The target is pyrroline-5-carboxylate reductase from Osteoglossocephalai, or possibly one domain of it, and the binder is a 64-residue miniprotein.

Target sequence: MGHRSVARHPKAGPQEGAVLKALLAPCGLVEEGPEVWIDTHTGLSGSGVAFVYLFAEALAEGAVKMGMPTAVAQRIAAQTILGAGRLLRDSGRHPAQLRSDVCTPGGTTIYGLHALELGGLRAAAMGAVEAATERAREMGRK

Starting binder sequence: GKKEKRILKEIADFVLEIIIDMAENFHFAPYYFKGFLVTADLSAETFEKLLKIYERLKKRLEKQ

The structures and the changes in binding described here are all a computational model's predictions; none of them has been measured.

## F36Y with I53L

The first variant makes two substitutions in the starting design, which serves as the first working design. F36 sits on the binder's second strand, with its ring among the target's G17, L20, K21, V30 and E32. I53, on the second helix, touches the target's L23.

The calculation neither favors nor disfavors the pair, so the working design stays as it is. Y36 keeps all five of F36's neighbors, and L53 still meets L23. Elsewhere, a salt bridge between the binder's E17 and the target's R4 disappears, while I11 gains contact with L20 and L23. A likely reason for the small effect is that both swaps are conservative: tyrosine keeps the aromatic ring, and leucine is as greasy as isoleucine.

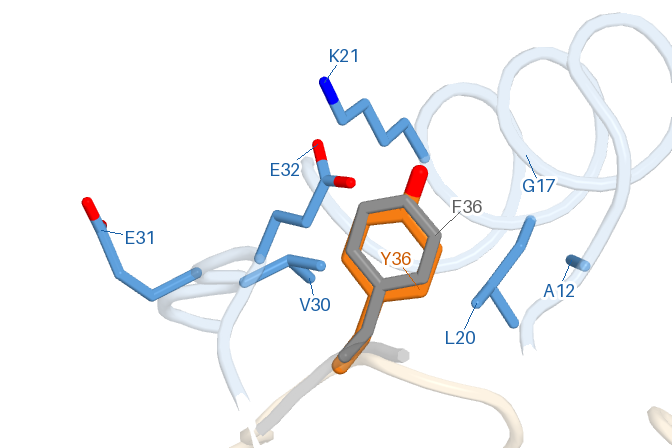
Close-up of F36Y, with the old side chain in gray, the new one in orange and the target's residues, including G17, L20, K21, V30 and E32, in blue. In every panel, a dashed line is a polar contact in that particular model; the text counts only contacts that most of the models share.

## F36Q with V38I

This variant returns to F36 and pairs it with V38, a neighbor on the same strand. In the working design, V38 lies against the target's L24 and V30, while F36 has the five contacts already described.

The calculation disfavors the pair, and neither substitution is kept. The model gives no reliable structure for this variant, so there are no new contacts to compare. Glutamine's polar side chain is probably a poor stand-in for a ring that touches L20 and V30, but V38I came along with it, and the two effects can't be separated.

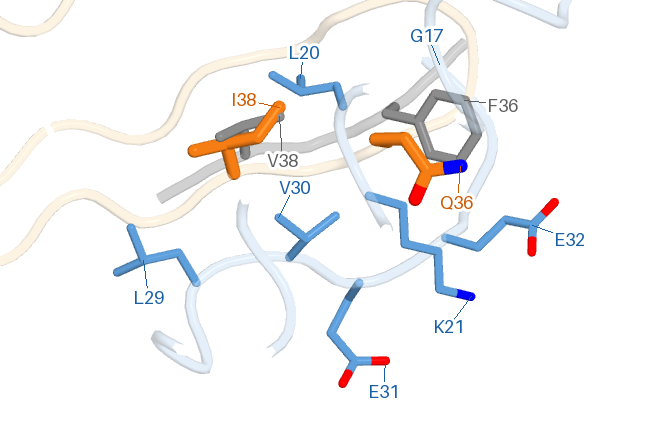
Close-up of F36Q and V38I, with target residues including G17, L20, L29, V30 and E32.

## F14W with F36M

Here F36 becomes methionine, and F14 on the first helix becomes tryptophan. F14 rests against the target's L20 and L24, so both positions help cover L20.

This combination is also disfavored, and the working design is unchanged. Again there is no trustworthy structure to show where the new side chains go. Methionine is greasy but not aromatic, and tryptophan is larger than phenylalanine; either change could plausibly hurt, and this variant can't say which does.

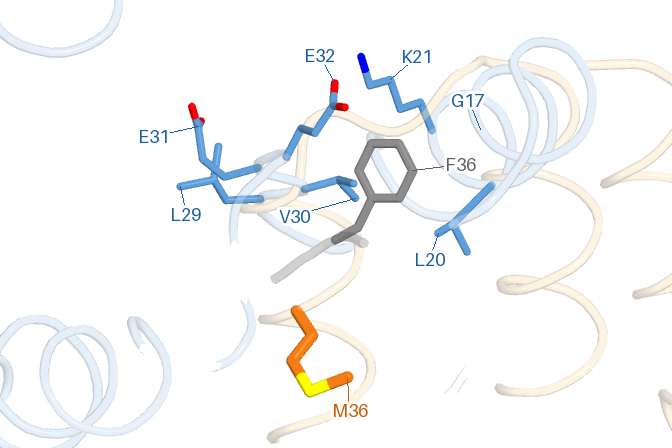
Close-up of F36M, with the variant laid onto the earlier design's pose and target residues including G17, L20, K21, V30 and E32.

## F14W with K34E

The same tryptophan now appears with a different partner. K34 lies in the loop between the binder's two strands, where it touches the target's A12 and pairs with it through a backbone-to-backbone hydrogen bond.

The calculation disfavors this pair too, so F14 and K34 both stay. With no dependable structure for the variant, the contacts don't explain the result. K34E reverses a charge and F14W adds bulk, and either could be responsible. F14W has now been in two disfavored pairs, but it has not been tested alone.

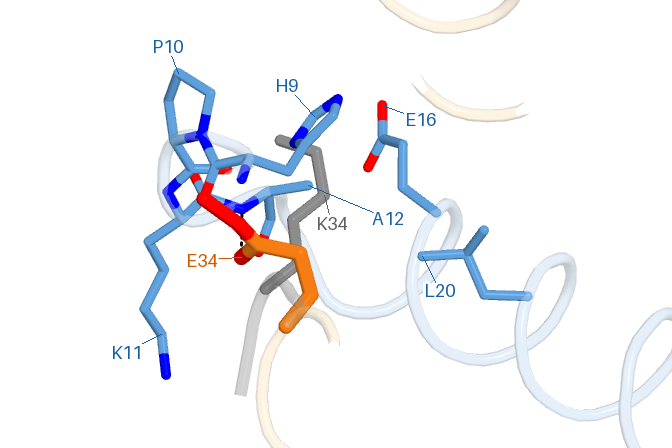
Close-up of K34E, with target residues including H9, P10, K11, A12 and E16.

## L37F

This variant has a single substitution, on the second strand. L37 touches the target's G33, W37, I38 and H41, and its backbone hydrogen bonds with the backbone of E31.

The calculation favors L37F, which is carried forward into the working design. F37 keeps the backbone bond and the same four neighbors. Nearby, the side chain of the binder's Y32 gains a hydrogen bond to the backbone of E35 and a contact with I38. There are losses as well: the E17 salt bridge with R4, P30's contact with I38 and Y31's contact with R4. The likely benefit is a broad aromatic ring in place of leucine, beside the target's own aromatic W37.

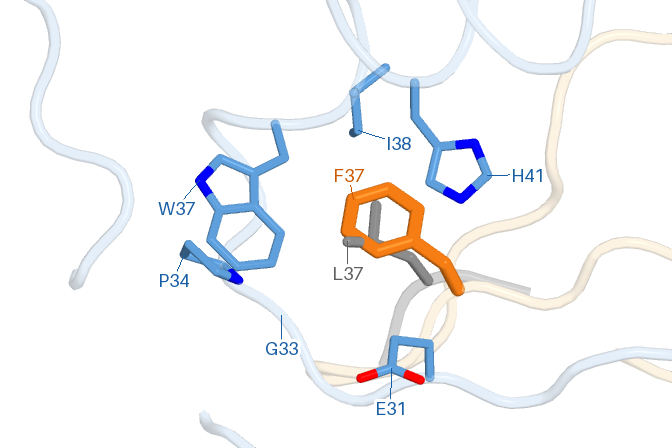
Close-up of L37F, with target residues E31, G33, P34, W37, I38 and H41.

## D41P

D41 sits in the loop just after the second strand. Its recorded role is made by the backbone, which hydrogen bonds with the backbone of the target's C27. This variant replaces it with proline.

The result is disfavored, and D41 is retained. The variant has no reliable modelled structure, but proline offers a plausible reason: it lacks a backbone N–H and is unusually rigid, which may not suit a position that works through its backbone.

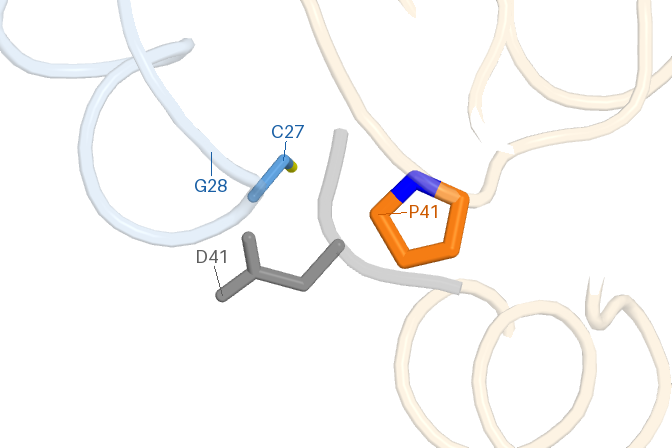
Close-up of D41P, with target residues C27 and G28.

## P30S

P30 begins the first strand. In the working design it rests against the target's H41 and T42, two residues with polar side chains.

Replacing it with serine is favored by the calculation, and S30 joins L37F in the working design. The new side chain hydrogen bonds with H41 and touches both H41 and S45. Other contacts shift: the binder's E10 and F33 now reach H9, and F26 reaches M1, while I11 loses V19, F14 loses L20 and V38 loses L24. Serine's hydroxyl probably suits these polar neighbors, since proline's side chain can't form a hydrogen bond.

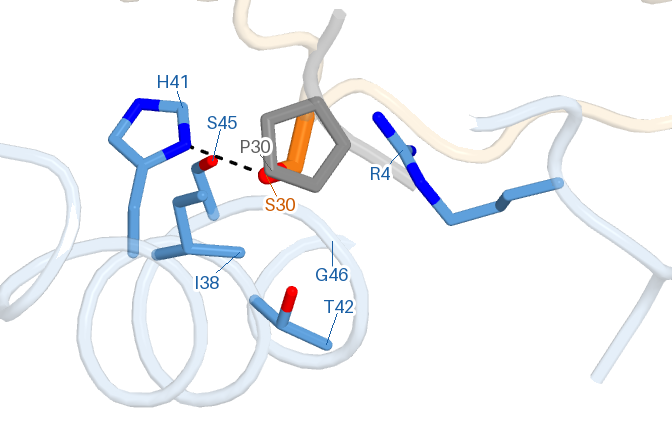
Close-up of P30S, with target residues including H41, T42, S45 and G46.

## F36V

F36 changes again, this time alone. It still sits among the target's G17, L20, K21, V30 and E32, and the substitution trades its ring for a short, branched greasy side chain.

The calculation disfavors valine, so F36 remains. Of the five original neighbors, V36 keeps only L20. The binder's Y32 also loses its hydrogen bond to the backbone of G33, and E10 and F26 lose their contacts with H9 and M1. Valine is probably too small to cover the surface that phenylalanine covers; being greasy isn't enough.

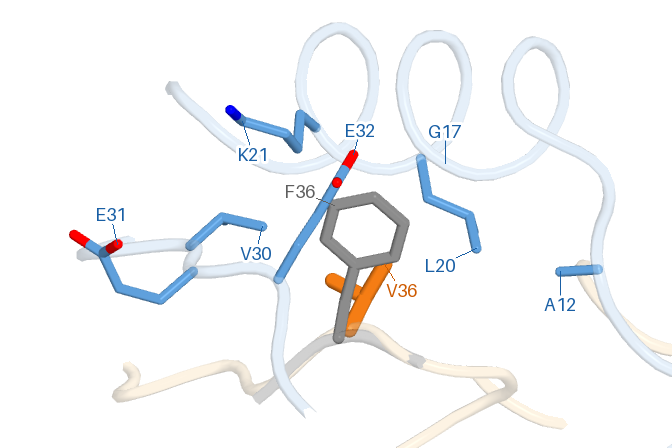
Close-up of F36V, with target residues including G17, L20, K21, V30 and E32.

## Y32M

Y32, on the first strand, does two jobs. Its ring rests against the target's P34, E35 and I38, and its side chain hydrogen bonds to the backbones of G33 and E35. Methionine could do the first job but not the second.

The substitution is disfavored, and Y32 stays. M32 keeps its contacts with E35 and I38 but loses P34 and both hydrogen bonds. I11 regains V19 and F14 regains L20, though these gains don't rescue the variant. The missing hydroxyl is a likely part of the cost, along with the missing ring.

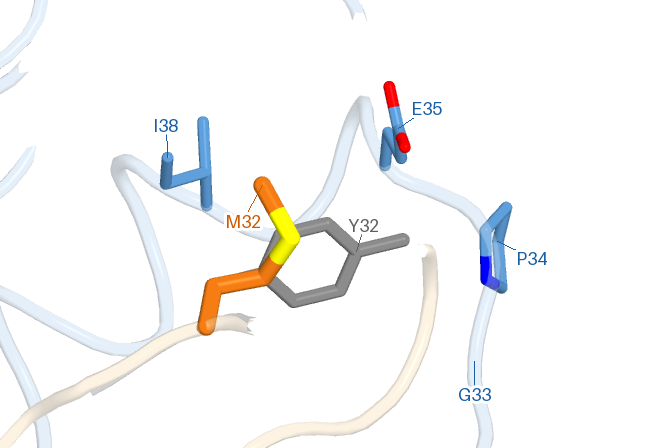
Close-up of Y32M, with target residues G33, P34, E35 and I38.

## Y32Q

Glutamine tests the same position from the other side: it can hydrogen bond, but it has no aromatic ring. The working design still has Y32, with the contacts just described.

This variant is disfavored as well and goes no further. Q32 touches I38 and forms a hydrogen bond with H41, but the contacts with P34 and E35 are gone, as are the bonds to the backbones of G33 and E35. One new polar contact apparently doesn't make up for tyrosine's combination of ring and hydroxyl.

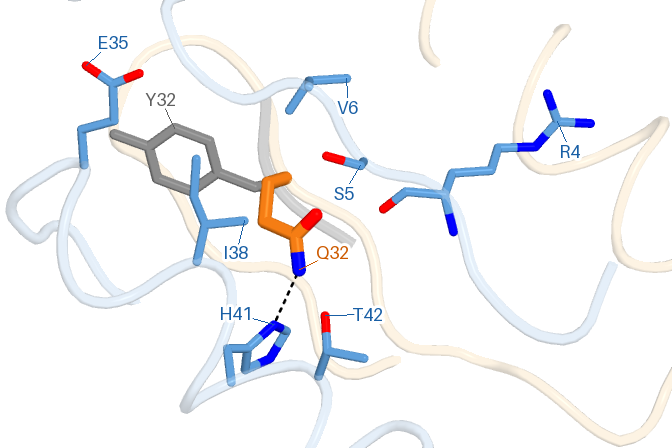
Close-up of Y32Q, with target residues including E35, I38, H41 and T42.

## I7L with R56D

I7, on the first helix, touches the target's E16. R56, on the second helix, has no steady contact with the target. This variant changes both.

The calculation favors the pair, and both substitutions enter the working design. L7 keeps E16 and adds V19, while D56 still has no steady contact. Around them, the binder's K34 gains L20 but gives up its salt bridge with E16, and E10 no longer sits close to E16, which has the same charge. The extra greasy contact with V19 is a plausible source of the gain, but the variant can't rule out a contribution from R56D.

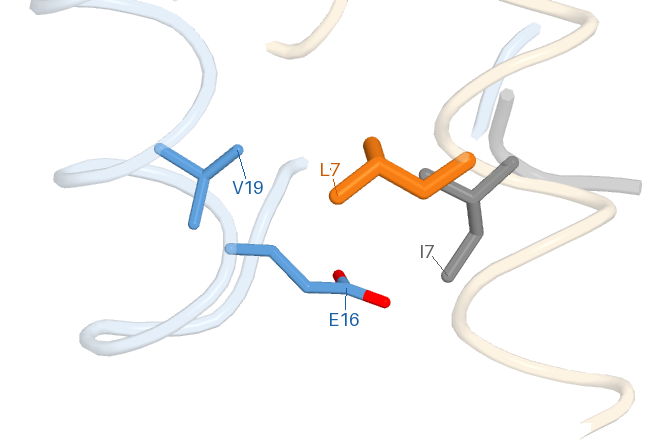
Close-up of I7L, with target residues E16 and V19.

## F37N

The phenylalanine at position 37 now touches G33, P34, W37, I38 and H41 of the target, in addition to its backbone bond with E31. This variant replaces it with asparagine, which is smaller and polar.

The calculation strongly disfavors the change, so F37 is kept. The backbone bond with E31 survives, but the side chain now touches only H41. The rest of the ring's contacts are lost, and asparagine is probably both too small and too polar to replace them.

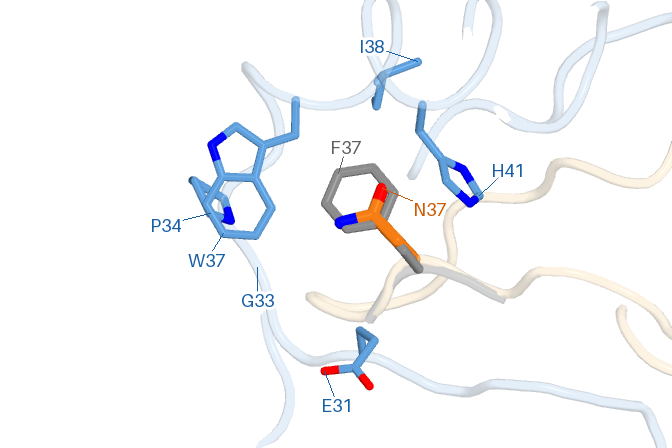
Close-up of F37N, with target residues E31, G33, P34, W37, I38 and H41.

## T39F

T39 is further along the same strand. Its backbone hydrogen bonds with the backbone of the target's L29, and its side chain hydrogen bonds with H41. The variant puts a large aromatic ring here.

This too is strongly disfavored, and threonine stays. F39 keeps the backbone bond and touches L29, H41 and S45, so it has more side-chain contact than before. But the hydrogen bond with H41 is gone, and so are F28's contact with T42 and the bond from A29's backbone to S45. The likely problem is a bulky side chain with no hydroxyl where a small polar one had fit.

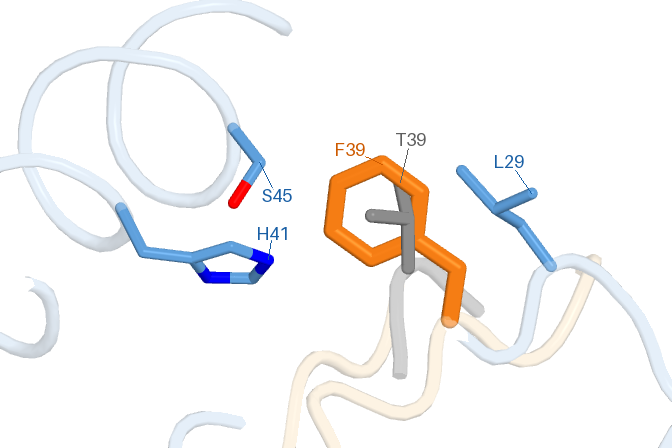
Close-up of T39F, with target residues L29, H41 and S45.

## A29N with A40I

A29 lies in the loop before the first strand, and its backbone hydrogen bonds with the target's S45. A40, near the end of the second strand, only grazes C27. Both alanines are replaced.

The pair is favored, and both changes are carried forward. N29 touches S45, hydrogen bonds with it, and forms another hydrogen bond to the backbone of G46. Next to it, S30 trades its hydrogen bond with H41 for bonds with S45 and the backbone of G46. I40 makes only marginal contact with C27 and G28. Asparagine's polar side chain probably suits this polar patch, though A40I was not tested separately.

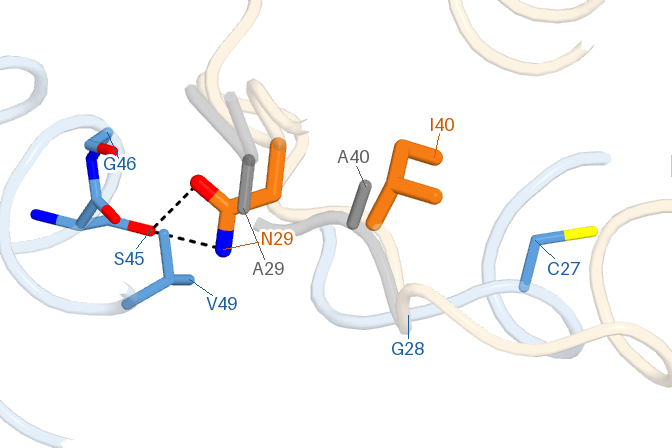
Close-up of A29N and A40I, with target residues C27, G28, S45, G46 and V49.

## E10G with E17R

Both positions are on the first helix. E10 touches the target's H9, and E17 hydrogen bonds with S5. The variant removes one side chain and reverses the charge of the other.

The calculation shows no clear preference, so the working design keeps both glutamates. G10 has no steady contact, and R17 makes only slight contact with R4, which carries the same charge. Elsewhere, K34 regains its salt bridge with E16, while Y32 loses its bond to the backbone of G33. These gains and losses may roughly cancel.

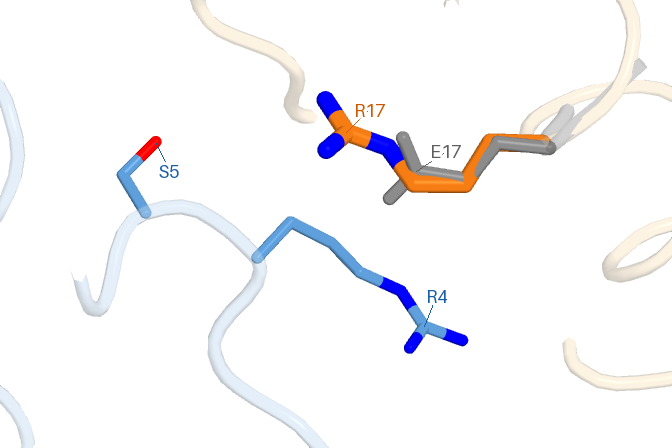
Close-up of E17R, with target residues R4 and S5.

## F26P

F26 lies in the loop after the first helix, where it touches M1, the first residue of the target. Here it becomes proline.

The variant comes out about level with the working design, and F26 stays. P26 has no steady contact with the target, but its neighbor H27 gains a contact and a hydrogen bond with Y53. F28 exchanges T42 for G2. The new H27 contacts may offset the loss of M1.

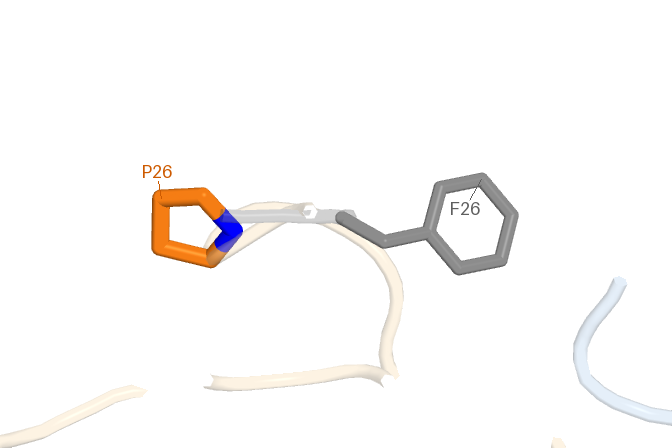
Close-up of F26P, with the old binder laid onto the new pose and no target residue close enough to be drawn.

## The final design

The best design overall carries I7L, A29N, P30S, L37F, A40I and R56D. The calculation strongly favors it over the starting design.

Final binder sequence: GKKEKRLLKEIADFVLEIIIDMAENFHFNSYYFKGFFVTIDLSAETFEKLLKIYEDLKKRLEKQ

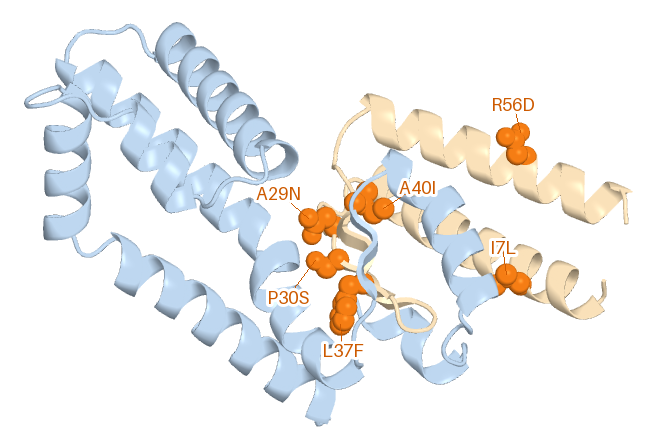
The whole final complex, with the target in pale blue, the binder in pale orange and the side chains that differ from the start as orange spheres.

## What this target wants from a binder

The predictions favor a binder whose two strands carry most of the interface, with large aromatic side chains at three positions. Position 37 wants phenylalanine against G33, P34, W37, I38 and H41; leucine is weaker, and asparagine much worse. Position 36 wants an aromatic ring among G17, L20, K21, V30 and E32. Tyrosine seems tolerated there, valine is too small, and glutamine and methionine fared badly, though only in pairs. Position 32 wants tyrosine, whose ring and hydroxyl both appear to matter.

Near H41, S45 and G46, the predictions favor small polar side chains: serine at 30, threonine at 39 and, with less certainty, asparagine at 29. A bulky ring at 39 is best avoided, as is proline at 41, where the backbone bonds with C27.

On the first helix, leucine at 7 looks helpful beside V19, although it was tested only with R56D. Tryptophan at 14 and glutamate at 34 are doubtful choices, since neither was tested alone. Positions 10, 17 and 26 seem more forgiving, so they are reasonable places to make changes for other reasons.